Interviewer: The target is a nucleotidyltransferase domain-containing protein from Rhodoferax sp.

Target sequence: MRGLLSSYPQIRLAKVYGSRAKGNYREGSDIDIALDAPDMTFDAYLKLCGELDDLLLPWDIDLTLLSHIDTPDLLEHIERVGQMLWQKPL

Starting binder: QKLSKKEILKKIKDKRKKFRAFSKRIEKFEKRKEKAGARAGESEEERRRRRRRRRRRALRAMLLFFFQEYGLDLSEVDEDLVDEIWAEFQ

Designer: All structures and binding outcomes here are computational estimates, and none has been measured.

Interviewer: In the binder's first helix, Arg32 pairs with target Asp54, while Lys33 pairs with Asp60 and hydrogen-bonds to the backbone of Leu57 and Trp59. Which way does R32M+K33M shift predicted affinity?

Designer: Downward. The binder repositions, with Met33 against target Gly50 and Asp53 and Met32 finding no stable partner. Removing positive charges from an acidic surface probably hurts, though neither mutation is isolated.

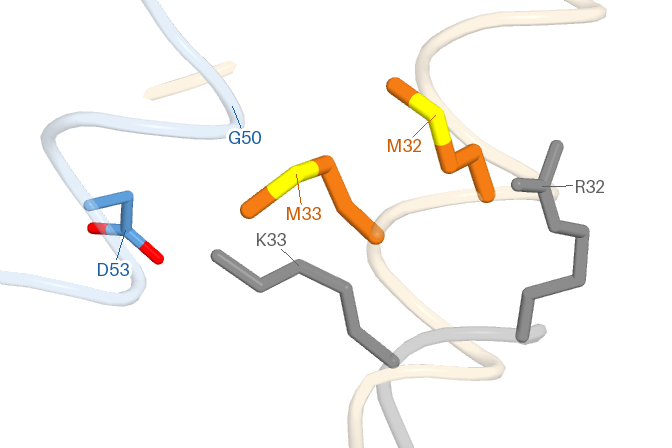
R32M+K33M near target Gly50 and Asp53, with the old binder laid onto the new pose, old side chains gray, new ones orange and target residues blue. These views use one predicted model apiece and draw its polar contacts as dashes; the text follows the consensus of the predictions, so the two can differ.

Interviewer: Binder Phe22, in the same helix, rests on target Leu46 and Cys49. Does F22R strengthen binding?

Designer: No, predicted binding is far weaker, with no reliable placement on the target. A charged side chain probably suits this nonpolar patch poorly.

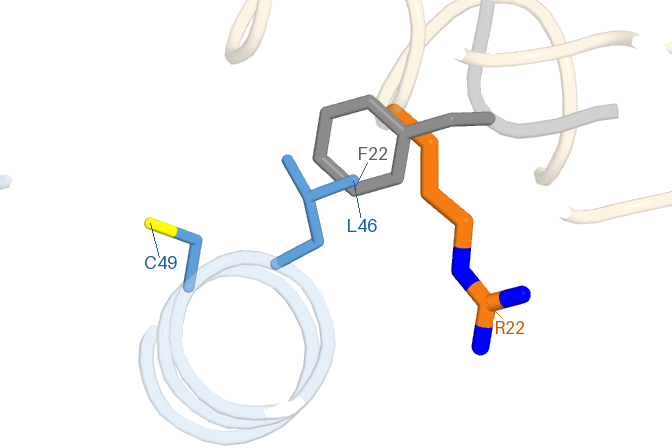
F22R with target Leu46 and Cys49.

Interviewer: In the binder's second helix, Glu46 has no lasting contact and Leu64 leans on target His68. Does E46N+L64V hold on as well?

Designer: No, much less well in the prediction. Asn46 stays free and Val64 still reaches His68, but the binder shifts and Phe22 leaves its patch. The local contacts don't explain why.

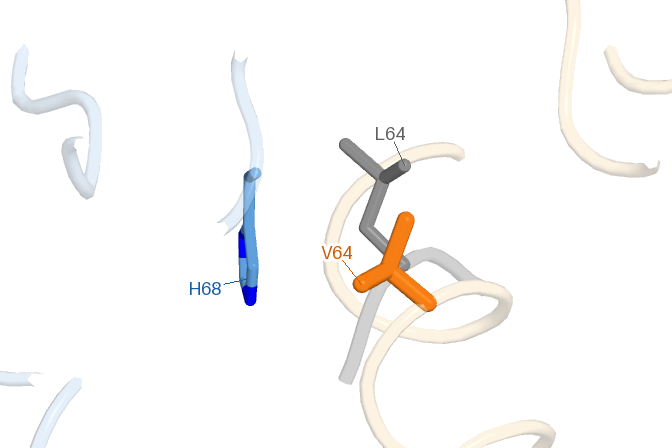
L64V with target His68.

Interviewer: On that helix, Arg49 has no regular partner, while Phe65 nestles among target Thr41, Phe42, Tyr45, Leu65 and His68. True or false: R49Y+F65W binds about as well as the baseline?

Designer: False; it is predicted to bind far worse. Tyr49 stays unengaged. Trp65 keeps those neighbours and adds target Met40, including a backbone hydrogen bond, yet binder Lys18 and Phe22 lose their partners. The bigger ring may displace the binder, though R49Y could contribute.

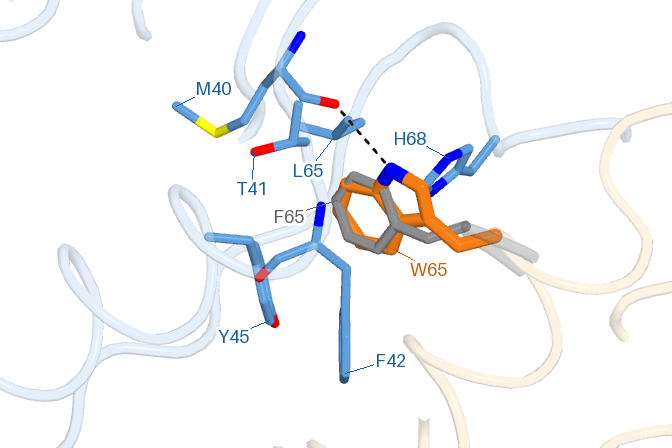
F65W with target Met40, Thr41, Phe42, Tyr45, Leu65 and His68.

Interviewer: Could F22L, replacing the binder's ring on target Leu46 and Cys49, boost binding?

Designer: No, predicted binding stays level, so Phe22 remains. Leucine keeps Leu46 and trades Cys49 for target Phe42. Nonpolar character seems to matter more here than aromaticity.

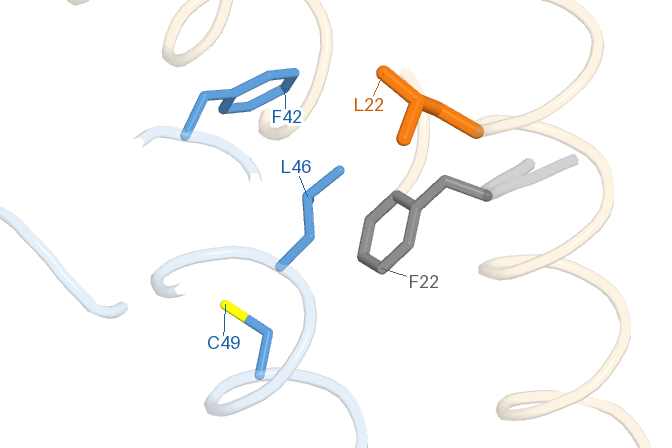
F22L with target Phe42, Leu46 and Cys49.

Interviewer: F65N+Q68Y changes the binder's ring beside target Tyr45, and the glutamine that hydrogen-bonds to target Ser67 and His68. Is it enhancing, reducing or neutral?

Designer: Strongly affinity-reducing, by prediction, and no trustworthy pose emerges. Small, polar asparagine would fill the ring's space poorly, but tyrosine may share the blame.

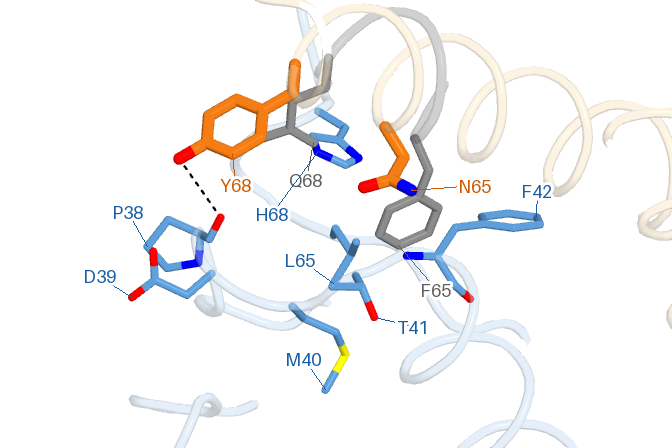
F65N+Q68Y with target Pro38, Asp39, Met40, Thr41, Phe42, Leu65 and His68.

Interviewer: F22M+L74V alters the ring on target Leu46 and a binder loop residue touching target His68. Where does predicted affinity go?

Designer: It stays about level, and the baseline stands. Val74 keeps His68, while Met22 meets target Phe42 in a shifted pose. Binder Arg25 replaces Lys18 as the partner of target Asp43, which may help offset lost contacts.

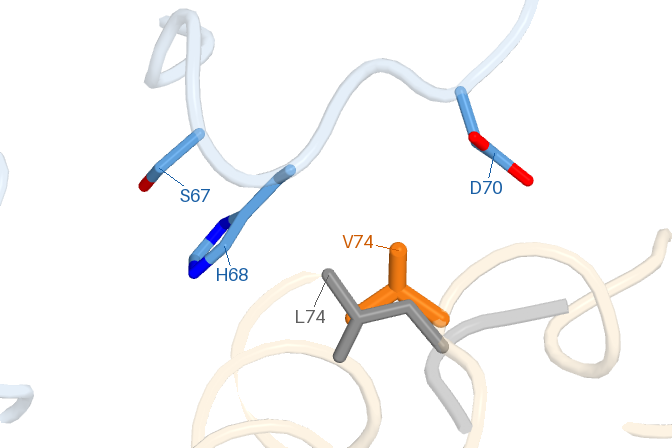
L74V with target Ser67, His68 and Asp70.

Interviewer: Does F65L alone strengthen the binder's grip on the pocket around target Phe42 and Tyr45?

Designer: No, modelled binding is much weaker, and the placement is uncertain. Leucine is hydrophobic too, so the pocket probably needs phenylalanine's size and flat shape.

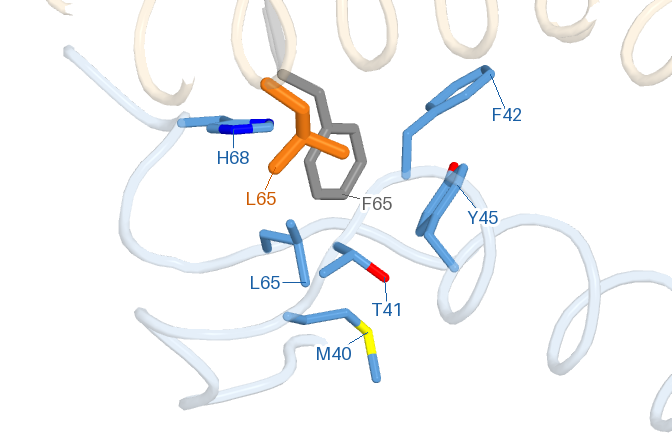
F65L with target Met40, Thr41, Phe42, Tyr45, Leu65 and His68.

Interviewer: Binder Lys33 pairs with target Asp60, and Ala61, in the second helix, sits against target Tyr45. Does K33Y+A61P hold on as well?

Designer: No, it is predicted to hold far less well, without a dependable pose. Proline may distort the helix and tyrosine removes a charge; either could be responsible.

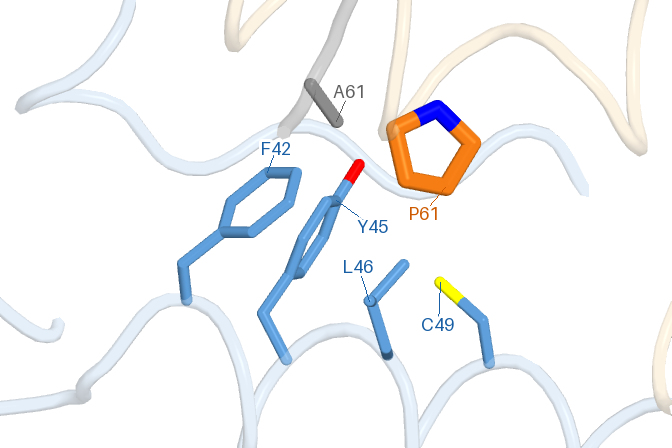
A61P with target Phe42, Tyr45, Leu46 and Cys49.

Interviewer: Lys15, in the binder's first helix, has no consistent target contact. True or false: K15S binds about equally?

Designer: False; it is predicted to bind better and becomes the baseline. Ser15 only grazes target Phe42, too little to explain the gain.

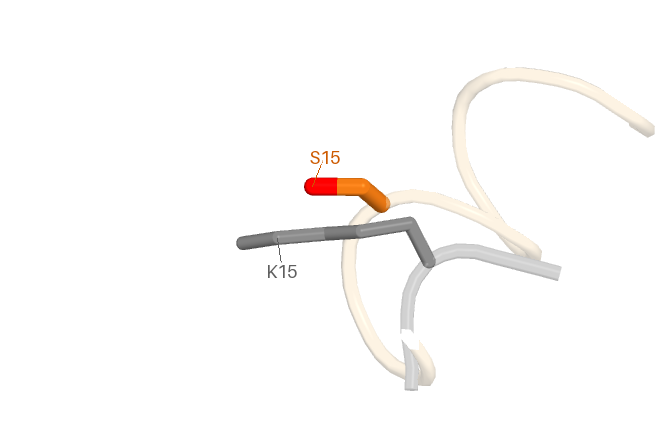
K15S, with no target residue close enough to draw.

Interviewer: Binder Gln68 hydrogen-bonds to target His68. Could Q68H boost binding?

Designer: No, predicted binding falls sharply. The two histidines touch, but the hydrogen bond goes, the pose moves and binder Phe22 leaves its patch. Flexible glutamine may reach a bonding geometry that the ring cannot.

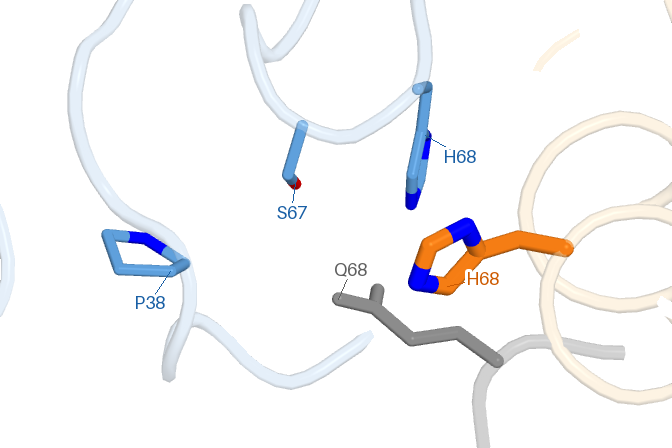
Q68H with target Pro38, Ser67 and His68.

Interviewer: Binder Lys18, in the first helix, lies against target Asp43 and forms a salt bridge with it; Arg49 is unengaged. How would you categorise K18Y+R49H?

Designer: Affinity-reducing, in the prediction. His49 reaches target Tyr25 and Arg26, but Tyr18 merely brushes Asp43, and binder Arg25 loses its bonds to target Gly50 and Asp54. Those losses may matter, though I can't separate the mutations.

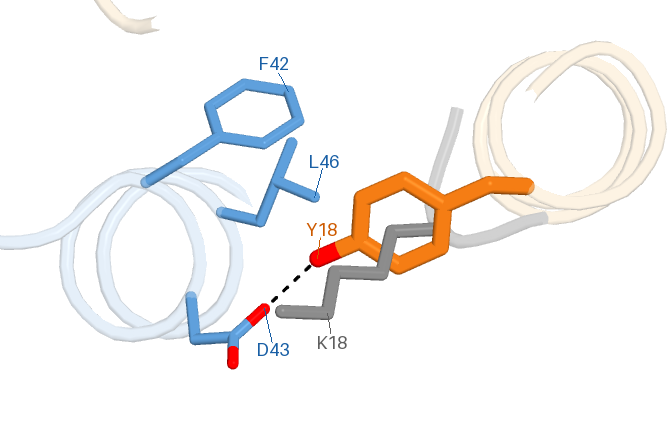
K18Y with target Phe42, Asp43 and Leu46.

Interviewer: And K18L alone, at that same contact with target Asp43: which way does affinity move?

Designer: Neither way, by prediction, so Lys18 stays. Leucine lies against target Phe42 and Asp43, and binder Arg53 gains a salt bridge to Asp60. The original charge pair seems replaceable.

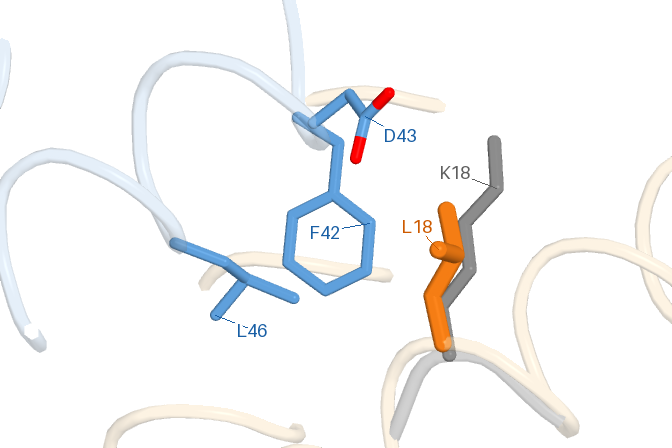
K18L with target Phe42, Asp43 and Leu46.

Interviewer: K18S+R25L changes that lysine and the first-helix arginine bonded to target Asp54 and the Gly50 backbone. Does it strengthen binding?

Designer: No, computed binding is far weaker. Ser18 has no stable contact, Leu25 moves to target Phe42, and the shifted binder loses Phe22's usual packing. Giving up both polar attachments together may let the helix slide.

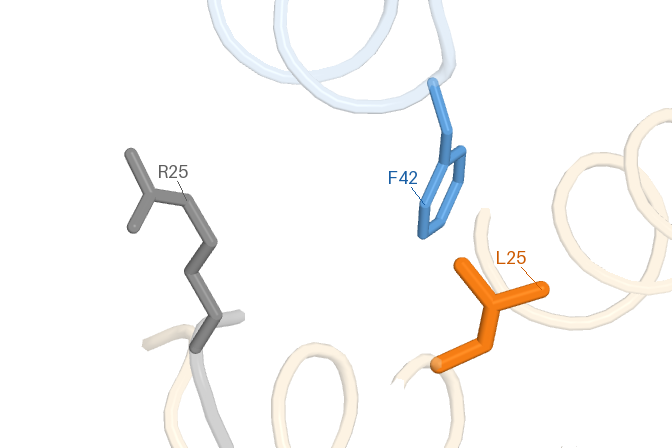
R25L with target Phe42, the old binder laid onto the new pose.

Interviewer: F19Y+R25H changes binder Phe19, which has no settled contact, and the same arginine at target Gly50 and Asp54. Does it hold on as well?

Designer: Yes, even better in the prediction, and it becomes the baseline. His25 sits on Gly50 and hydrogen-bonds to target Asp53, Tyr19 skims Phe42, and binder Gln68 gains a bond to the Pro38 backbone. A compact polar ring may suit the room beside glycine, but neither mutation earns sole credit.

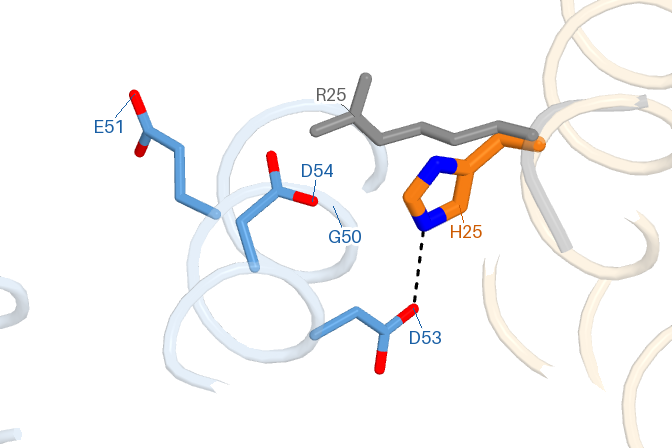
R25H with target Gly50, Glu51, Asp53 and Asp54.

Interviewer: Binder Phe29, a helical turn along, covers target Asp53 and Leu56. True or false: F29L binds about equally?

Designer: False; predicted binding is much worse. Leu29 hardly reaches Asp53, the binder shifts, and Lys18 loses target Asp43. The broad ring probably helps seat the helix.

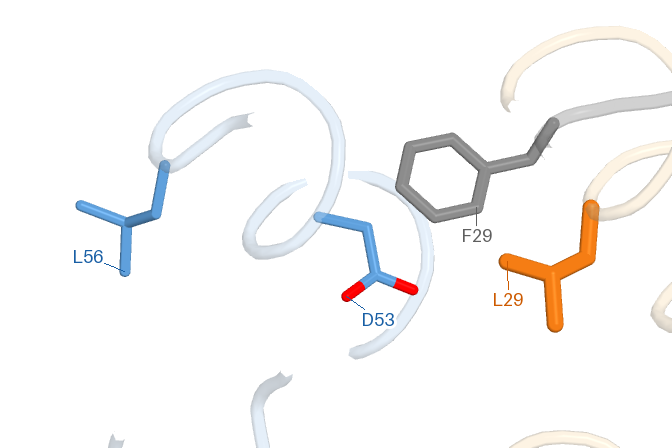
F29L with target Asp53 and Leu56.

Interviewer: Which design is best overall?

Designer: K15S+F19Y+R25H, which has a confidently modelled interface and is predicted to bind better than the start.

Final sequence: QKLSKKEILKKIKDSRKKYRAFSKHIEKFEKRKEKAGARAGESEEERRRRRRRRRRRALRAMLLFFFQEYGLDLSEVDEDLVDEIWAEFQ

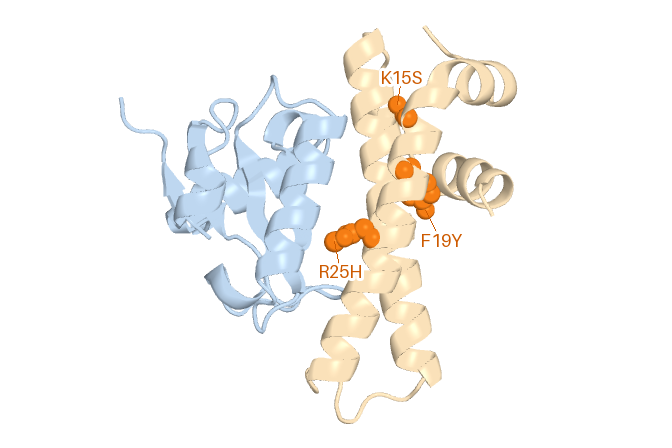
The final complex, target pale blue and binder pale orange, with side chains that differ from the start as orange spheres.

Interviewer: What does this target want from a binder?

Designer: The predictions favor phenylalanine at binder position 65, among target Phe42, Tyr45 and His68, and at 29, over Asp53 and Leu56. Position 22 needs a nonpolar side chain but allows several shapes, and glutamine suits 68. Ser15 is favored, as are Tyr19 and His25 together, while 18 accepts lysine or leucine.

Positive side chains line the target's acidic surface: Arg32 at Asp54, Arg54 at Asp53, Arg57 at Asp62, and Lys33, Arg39 and Arg50 at Asp60. Only 32 and 33 are varied, always with another mutation.

The predictions argue against arginine at 22, leucine at 29 or 65, histidine at 68, and neutralising 32 and 33 together. Proline at 61 and tryptophan at 65 are suspect too, though each appears only in a double mutant.